# Reshaping a minibinder against NusB

A tyrosine on one helix of the target offers a binder both an aromatic ring to lean on and a backbone open to hydrogen bonding. It belongs to NusB, a transcription antitermination protein from Mycoplasma.

The target sequence: METSSSAIWKRRVSVVQVIYSELITDQDFSKIDLSDQRDNWIDFENKIFDNYLNNKHKYISLVESYLKSNWSLERLNTLCASILLEAISEFYVFKTPVKVLITESVKTAKNYCDENEYRIVNRVLEDFLKNEAVNT

The starting minibinder, 78 residues long: DEAYLNLIVLITIYIFENYGDSEEFKEARRGKSGISELVSILKNMSDEQLEELIKEVGEDNGVDEEDVREVVKELLSQ

This is the structural model for those sequences.
Amino acid sequence: METSSSAIWKRRVSVVQVIYSELITDQDFSKIDLSDQRDNWIDFENKIFDNYLNNKHKYISLVESYLKSNWSLERLNTLCASILLEAISEFYVFKTPVKVLITESVKTAKNYCDENEYRIVNRVLEDFLKNEAVNT
Amino acid sequence: DEAYLNLIVLITIYIFENYGDSEEFKEARRGKSGISELVSILKNMSDEQLEELIKEVGEDNGVDEEDVREVVKELLSQ
């Protein structure tokens, strides 16, 4: 099965959707049966989401460290936060190339978020990946 | 409880898939966070859109349509 960039993008969006649902409900999805929501998921989505669940608070703190000092994750649009958390988790699971990760995550933000918000997604990911490429 | 949470998740995914990229739903979410985003979106939906949501979430996920309707009603009361 060949996976096109559009097909992979849609799989990332599917993970973003479930992260978004967790954030808006403020619940612990590691304890919830999500088999209906994950029915069409393959190894790609499952590993990204499971890694996110295992590292949620660490990744939230990481995102917050790249926001302005007067911003917390709660002030960022929840969907933008979800896009950032998916991207960070994907990077650690698969080492997706920096250019691909930024391009695909900004595409998601452009589709679902306002202009100010997708610029924030772009900036945070650029800074995160620049720092992590140096430190890894 | 878990059943209530699961229905909220299913409603949220439906909205994202069907309305997430529309300017109307971006506007409904502006300035809101958490569950308030979902509530605002639902309050901007027509009665016809809400009935379609209730029907499709029930059918697509094999859950009782009346359980979905109850969750929607409670969210709209926020």
């Amino acid at each position: 099965m060949e996976t096109s960039s559009s097909a992979i993008w849609k799989r990332r969006v599917s993970v973003v959707q479930v992260i978004y649902s967790e954030l808006i409900t403020d619940q612990d999805f590691s304890k919830i049966d999500l088999s209906d929501q994950r029915d069409n998921w393959i190894d790609f989505e499952n590993k990204i989401f499971d890694n996110y669940l295992n590292n949620k608070h660490k990744y939230i703190s990481l995102v917050e460290s790249y926001l302005k000092s007067n911003w917390s994750l709660e002030r960022l649009n929840t969907l933008c936060a979800s896009i950032l958390l998916e991207a960070i988790s994907e990077f650690y699971v698969f080492k997706t190339p920096v250019k691909v990760l930024i391009t695909e995550s900004v595409k998601t933000a452009k589709n679902y978020c306002d202009e100010n918000e997708y610029r924030i997604v772009n900036r945070v990911l650029e800074d995160f990946l620049k720092n992590e490429a140096v430190n890894t | 409880d878990e059943a209530y949470l699961n229905l909220i998740v299913l409603i949220t995914i439906y909205i994202f898939e069907n309305y997430g990229d529309s300017e109307e739903f971006k506007e409904a979410r502006r300035g809101k966070s958490g569950i308030s985003e979902l509530v605002s979106i639902l309050k901007n939906m027509s009665d016809e859109q809400l009935e379609e949501l209730i029907k499709e979430v029930g059918e697509d996920n094999g859950v009782d349509e009346e359980d979905v309707r109850e969750v929607v009603k409670e969210l709209l009361s926020q």

That tyrosine is the target's Tyr112, and the binder's Phe16, Asp21, Lys26 and Arg29 gather around it. The binder's first helix also lays Leu5, Ile8, Val9 and Thr12 along a surface that includes target Tyr20, Ile24, Phe29 and Ile32.

All structures and outcomes here are computed predictions, and real binding may differ. Each round makes one or more changes to the binder and is compared with the reference, the best design so far.

## Round 1

Ile8Pro + Glu17Leu + Lys26Tyr + Ser33His gives a far lower predicted affinity than the starting design. In the reference, Ile8 rests against target Thr25, while Lys26 lies on target Tyr112 and hydrogen-bonds to the backbone of target Asn111. The variant cannot be placed reliably, so its contacts are unknown. Proline may disrupt the first helix, but no single change can be blamed.

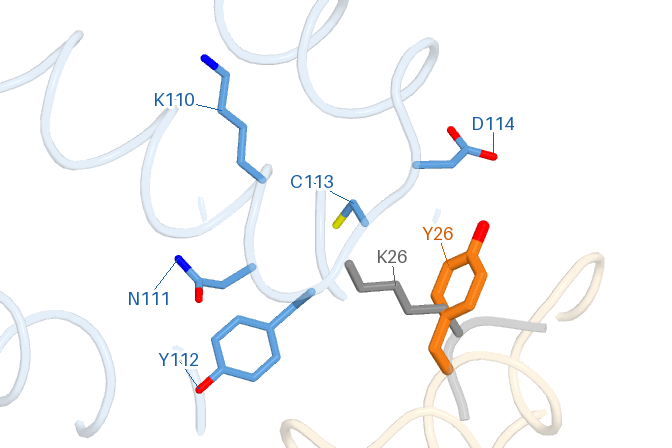
Lys26Tyr, with the old side chain in gray, the new one in orange and target residues Lys110 to Asp114 in blue. Dashes in these pictures mark polar contacts in a single prediction; the text goes by what most predictions agree on, which may be fewer bonds.

## Round 2

With Glu17Thr, the modelled interface improves, and this design becomes the reference. Both side chains only graze target Gln17 from the first helix, so the contacts do not explain the gain. A smaller, uncharged residue may simply be easier to accommodate at this edge.

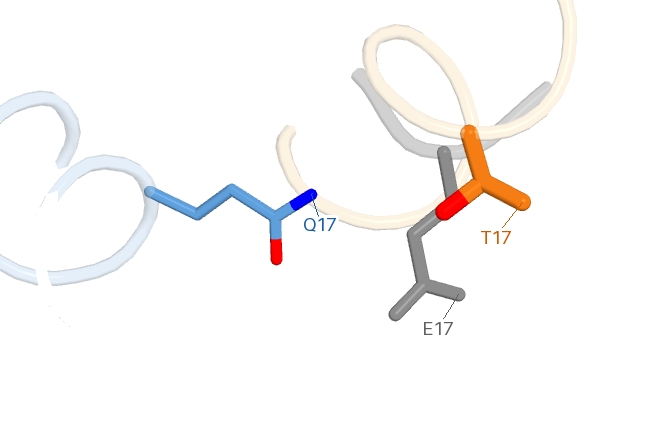
Glu17Thr beside target Gln17.

## Round 3

Glu2Asp + Arg29His + Ser33Gly + Ile41Val lowers predicted affinity and is set aside. The shorter Asp2 loses the hydrogen bond to the backbone of target Asp33. In the second helix, His29 still bonds to target Asn77 and Tyr112 but lacks arginine's salt bridge to target Glu117. Gly33 gives up a bond to the backbone of target Glu74, and position 41 makes no lasting contact either way. The lost polar links plausibly add up.

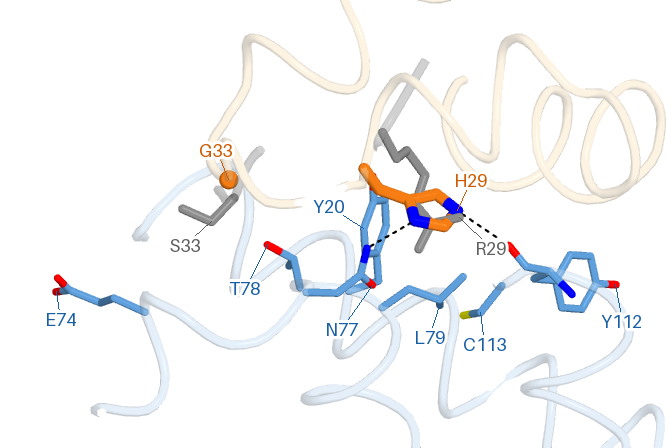
Arg29His and Ser33Gly with target residues including Glu74, Asn77, Leu79 and Tyr112.

## Round 4

After Glu2Tyr + Asn6Arg + Arg30Tyr, the modelled interface deteriorates sharply, and the reference stays. Tyr2 moves onto target Lys31, while Arg6 takes over the contacts with target Ile32 and Asp33 but drops the backbone bond to target Gln37. Tyr30 cannot keep the salt bridge to target Asp114. A backbone bond between binder Ile35 and target Ile24 also disappears, suggesting that the disturbance spreads beyond the changed positions.

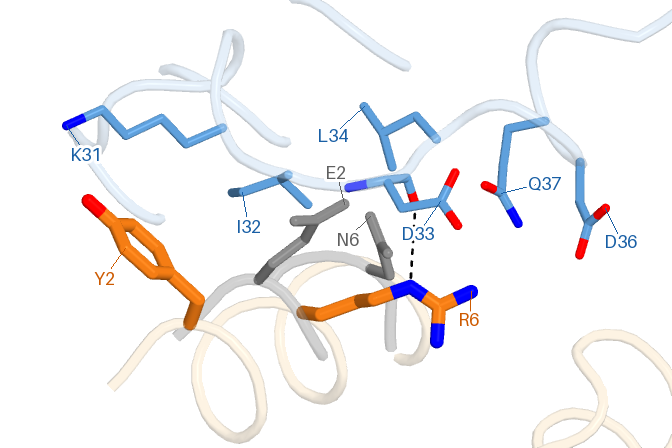
Asn6Arg and Glu2Tyr near target Lys31, Ile32, Asp33 and Gln37.

## Round 5

Leu5Phe + Phe16Met + Lys32Glu leaves predicted affinity far lower and is not kept. Phe5 retains target Gln27 and Ile32 but loses target Thr25, and Met16 no longer reaches target Val13. Loop position 32 stays clear of the target. Both helix changes remain hydrophobic, so shape may matter as well as oiliness, though their effects are not separated here.

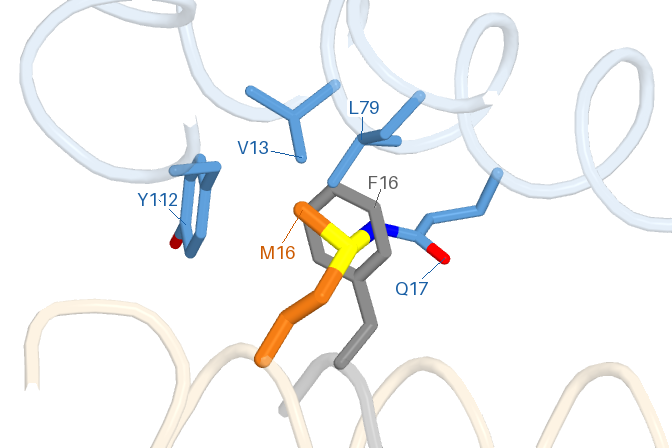
Phe16Met among target Val13, Gln17, Leu79 and Tyr112.

## Round 6

With Phe16Ala + Lys26Leu + Arg29Gln, the modelled interface deteriorates severely, leaving the reference in place. The original residues all meet target Tyr112, and the variant has no dependable bound arrangement. Alanine removes a large ring, and the other changes remove positive charges, which together probably dismantles this patch.

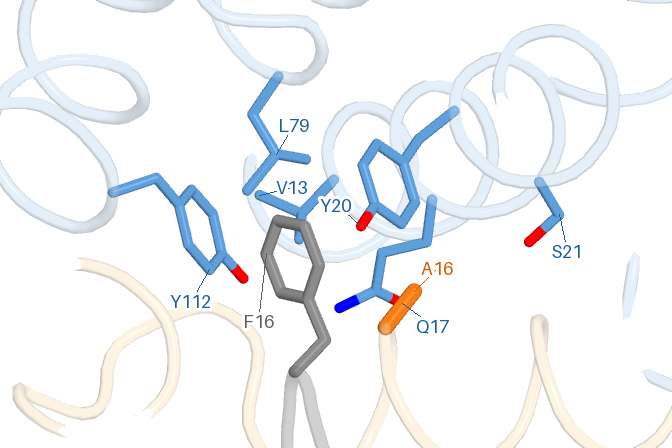
Phe16Ala with target residues including Val13, Gln17, Leu79 and Tyr112.

## Round 7

Ile13Leu alone gives a lower predicted affinity, so the reference stands. Either isomer sits against target Gln17 from the first helix, and the contacts offer no explanation. Even moving a side chain's branch point can register in a prediction.

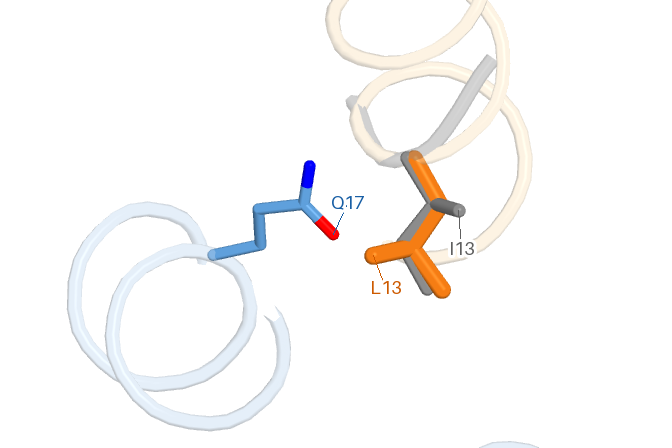
Ile13Leu next to target Gln17.

## Round 8

For Asp21Met, predicted affinity is lower, and the change is not adopted. From its loop, aspartate only brushes target Asn111 and Tyr112, whereas methionine settles against both and reaches target Trp9. Binder Thr12 gains contact with target Ser21 and Ile24, but binder Ile13 leaves target Gln17. The first helix may shift to a position that suits its side chains less well.

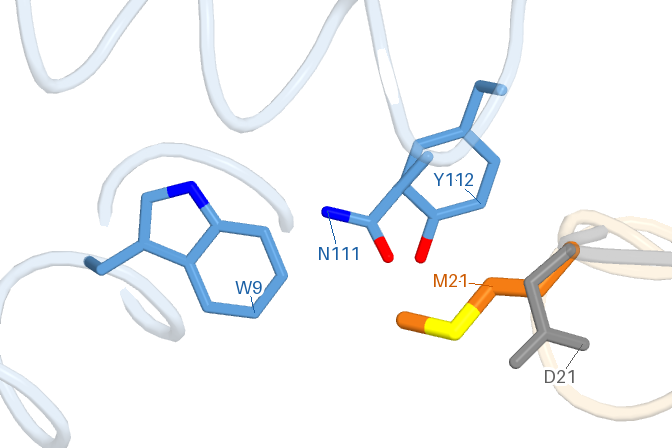
Asp21Met with target Trp9, Asn111 and Tyr112.

## Round 9

Under Lys32Glu alone, the modelled interface deteriorates, and the reference is retained. Neither loop residue holds a contact with the target, yet binder Ile8 parts from target Thr25. Any effect of the charge reversal appears to be indirect.

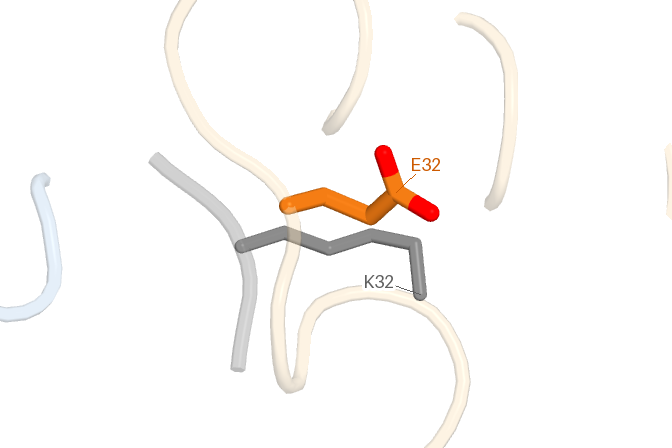
Lys32Glu, with no target residue near enough to be drawn.

## Round 10

Leu5Asp makes predicted affinity far lower and is discarded. Leucine spans target Thr25, Gln27 and Ile32, while aspartate keeps only Gln27. Binder Glu2 and Val9 also lose packing, although binder Thr12 gains target Ser21 and binder Thr17 bonds to target Gln17. A short, charged side chain seems a poor cover for this partly nonpolar surface.

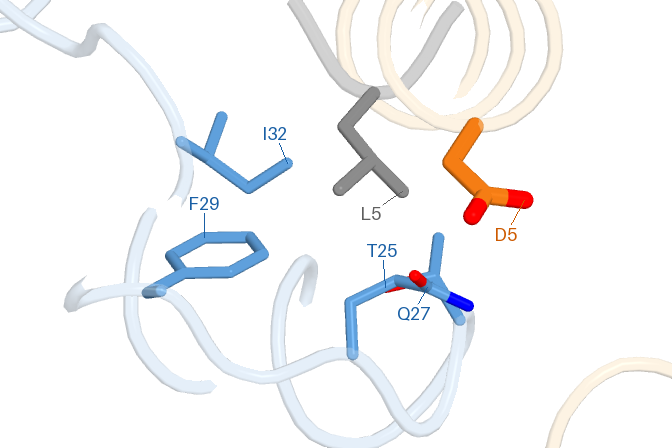
Leu5Asp facing target Thr25, Gln27, Phe29 and Ile32.

## Round 11

With Lys26Met, the modelled interface deteriorates markedly, so lysine stays. Both side chains lie against target Tyr112 and Cys113, and the visible loss is elsewhere, between binder Ile13 and target Gln17. That hardly explains so large a drop. Lysine's positive charge may be useful near the acidic target Asp114.

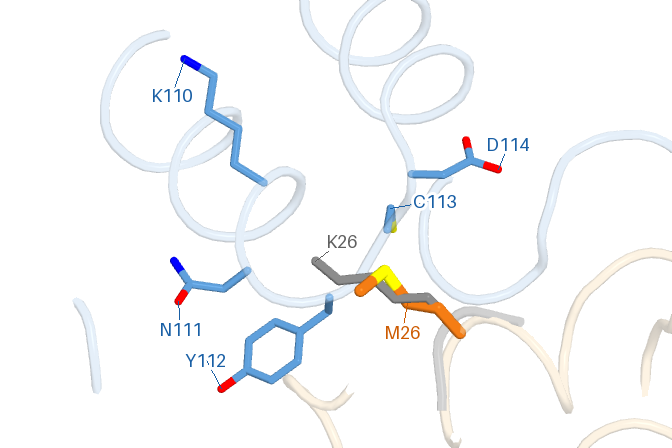
Lys26Met alongside target residues Lys110 to Asp114.

## Round 12

Thr12Ile + Ile13Leu + Asp21Met gives a higher predicted affinity, and all three changes enter the reference. Where Thr12 meets only target Tyr20, Ile12 also covers target Ser21 and Ile24. Leu13 touches target Gln37 as well as Gln17, and Met21 lies against target Trp9, Asn111 and Tyr112. Binder Asn6 gains a hydrogen bond to target Gln37, while binder Ile8 leaves target Thr25.

Ile13Leu and Asp21Met each lower predicted affinity alone, so their company matters. A nonpolar residue at position 12 plausibly suits target Tyr20 and Ile24, but Thr12Ile is never tested alone, and the credit belongs to the combination.

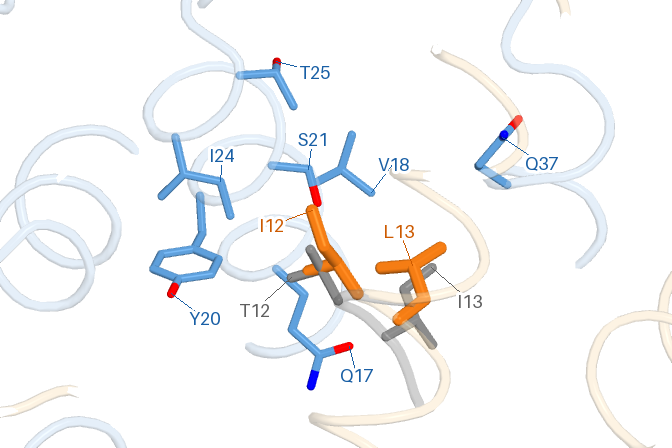
Thr12Ile and Ile13Leu with target residues including Gln17, Tyr20, Ser21, Ile24 and Gln37.

## Round 13

Glu2Lys + Leu5Glu + Val9Ile + Lys26Leu has a far lower predicted affinity than the new reference and is dropped. Lys2 loses its hold on target Ile32 and Asp33. Glu5 hydrogen-bonds to target Gln27 but abandons target Thr25, Phe29 and Ile32. Ile9 keeps valine's partners, Leu26 loses target Asn111 and Tyr112, and binder Asn6 and Leu10 release target Gln37. The result agrees with the single changes at positions 5 and 26.

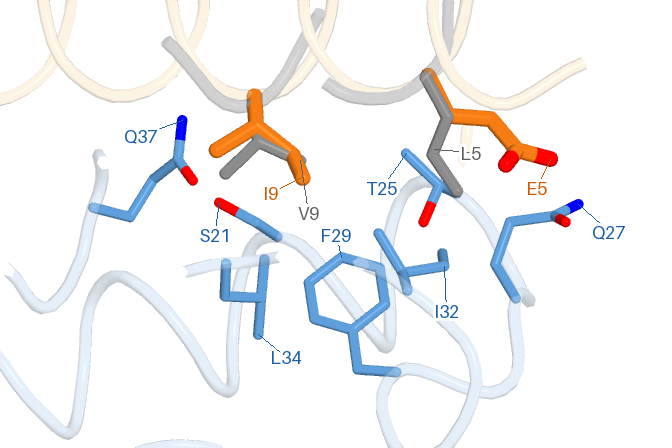
Val9Ile and Leu5Glu near target Ser21, Gln27, Phe29, Ile32 and Gln37.

## Round 14

With Val9Ile + Lys32Glu + Lys73Glu, predicted affinity is essentially unchanged, and the reference remains. Ile9 keeps target Phe29 and Gln37 but loses target Ser21, while positions 32 and 73 do not engage the target. Binder Glu37 gains packing against target Ile24, perhaps offsetting contacts lost by binder Glu2, Leu5 and Asn6.

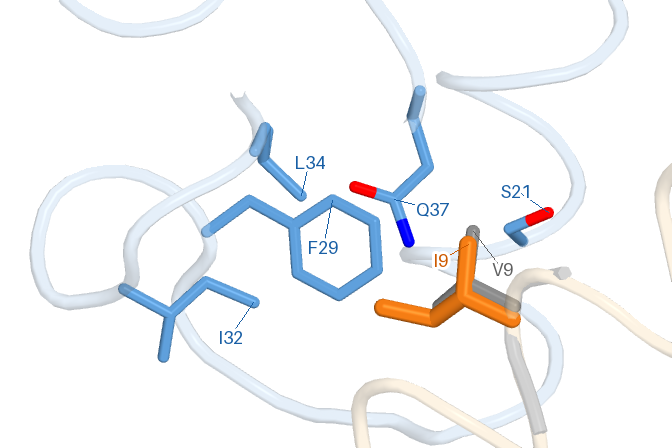
Val9Ile with target residues including Ser21, Phe29 and Gln37.

## Round 15

Arg30Lys + Lys32Glu + Gly58Ala leaves the modelled interface about as good as before and is not carried forward. Lys30 preserves the salt bridge to target Asp114, as one positive residue replacing another often can. Position 32 and the fourth helix's position 58 have no regular target partner.

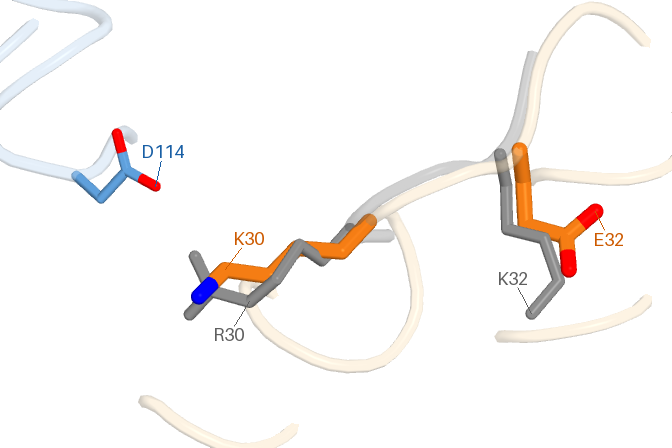
Arg30Lys and Lys32Glu, shown with target Asp114.

## Round 16

With Asn6Gln + Arg30Lys + Lys32Glu + Glu70Lys, the modelled interface improves, and this design becomes the reference. Gln6 keeps its backbone bond to target Gln37, while its longer side chain switches from that residue to the backbone of target Asp33. Lys30 now only skims target Asp114, and positions 32 and 70 remain off the interface.

Arg30Lys and Lys32Glu also appear in the neutral round 15, which points tentatively to Asn6Gln or Glu70Lys. The new hydrogen bond is a plausible cause, but a longer-range charge effect cannot be excluded.

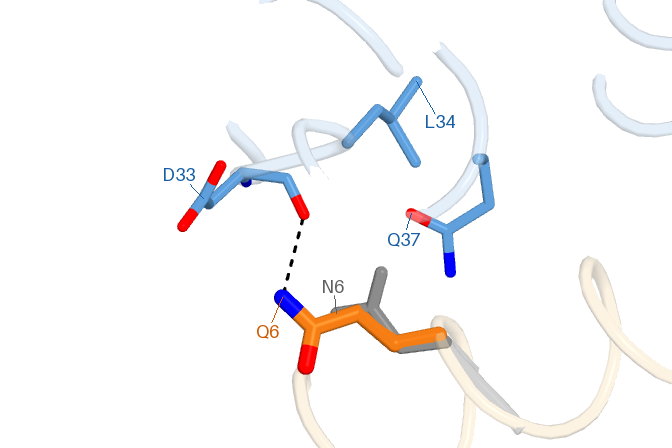
Asn6Gln beside target Asp33, Leu34 and Gln37.

## Round 17

Leu5Asn + Leu13Ile + Phe16Trp + Glu37Arg yields a far lower predicted affinity, and the reference holds. No trustworthy placement emerges from which to read new contacts. Asparagine makes position 5 polar, tryptophan may crowd the space between target Tyr20, Leu79 and Tyr112, and arginine replaces a glutamate that hydrogen-bonds to target Tyr20. Any of these could contribute.

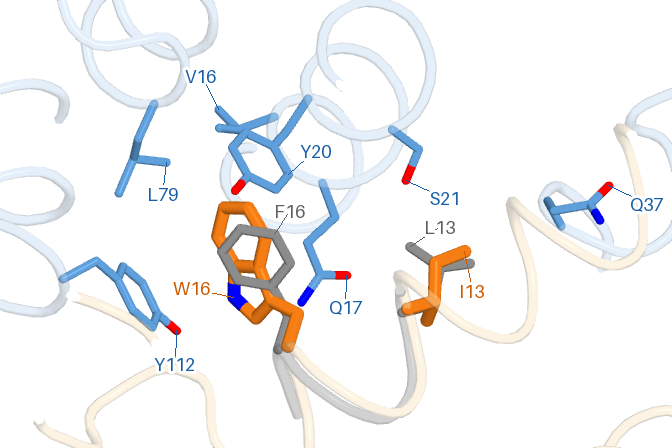
Phe16Trp and Leu13Ile with target residues including Gln17, Tyr20, Gln37, Leu79 and Tyr112.

## The final design

The best design comes from round 16 and carries Asn6Gln + Thr12Ile + Ile13Leu + Glu17Thr + Asp21Met + Arg30Lys + Lys32Glu + Glu70Lys. Its predicted affinity is far higher than the starting design's, and its interface is modelled with confidence.

The final sequence: DEAYLQLIVLIILYIFTNYGMSEEFKEARKGESGISELVSILKNMSDEQLEELIKEVGEDNGVDEEDVRKVVKELLSQ

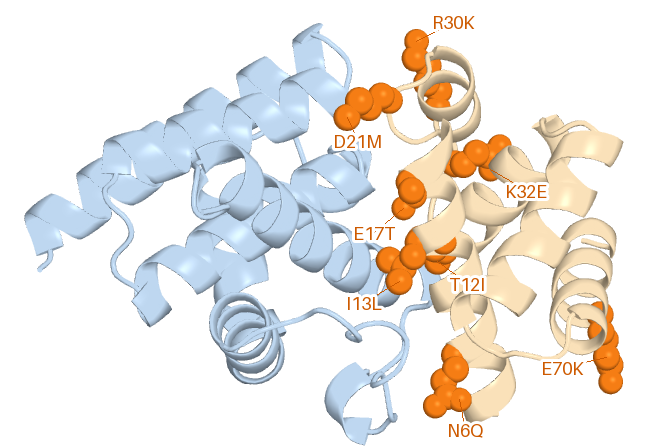
The whole final complex, with the target pale blue, the binder pale orange and side chains that differ from the start as orange spheres.

## What this target wants from a binder

The predictions favor a first helix with a closely fitted nonpolar face. Leu5 covers target Thr25, Gln27, Phe29 and Ile32, and Phe16 sits among target Gln17, Tyr20, Leu79 and Tyr112. Between them, position 9 takes valine or possibly isoleucine, while Ile12 and Leu13 are favored together with the loop's Met21. At the helix's edges, Glu2 and Gln6 hydrogen-bond to the backbone of target Asp33, and threonine is preferred to glutamate at position 17.

Around target Tyr112, the favored designs keep the long, positive Lys26 and Arg29, although only lysine's role is tested alone. In the third helix, Ile35 bonds backbone to backbone with target Ile24, and Glu37 supplies a hydrogen-bond partner for target Tyr20.

The predictions argue most directly against an acidic residue at position 5 and against exchanging Lys26 for a neutral side chain. Replacing Phe16, whether with something smaller or larger, and putting proline in the first helix also look unfavorable, though that evidence comes only from combined changes.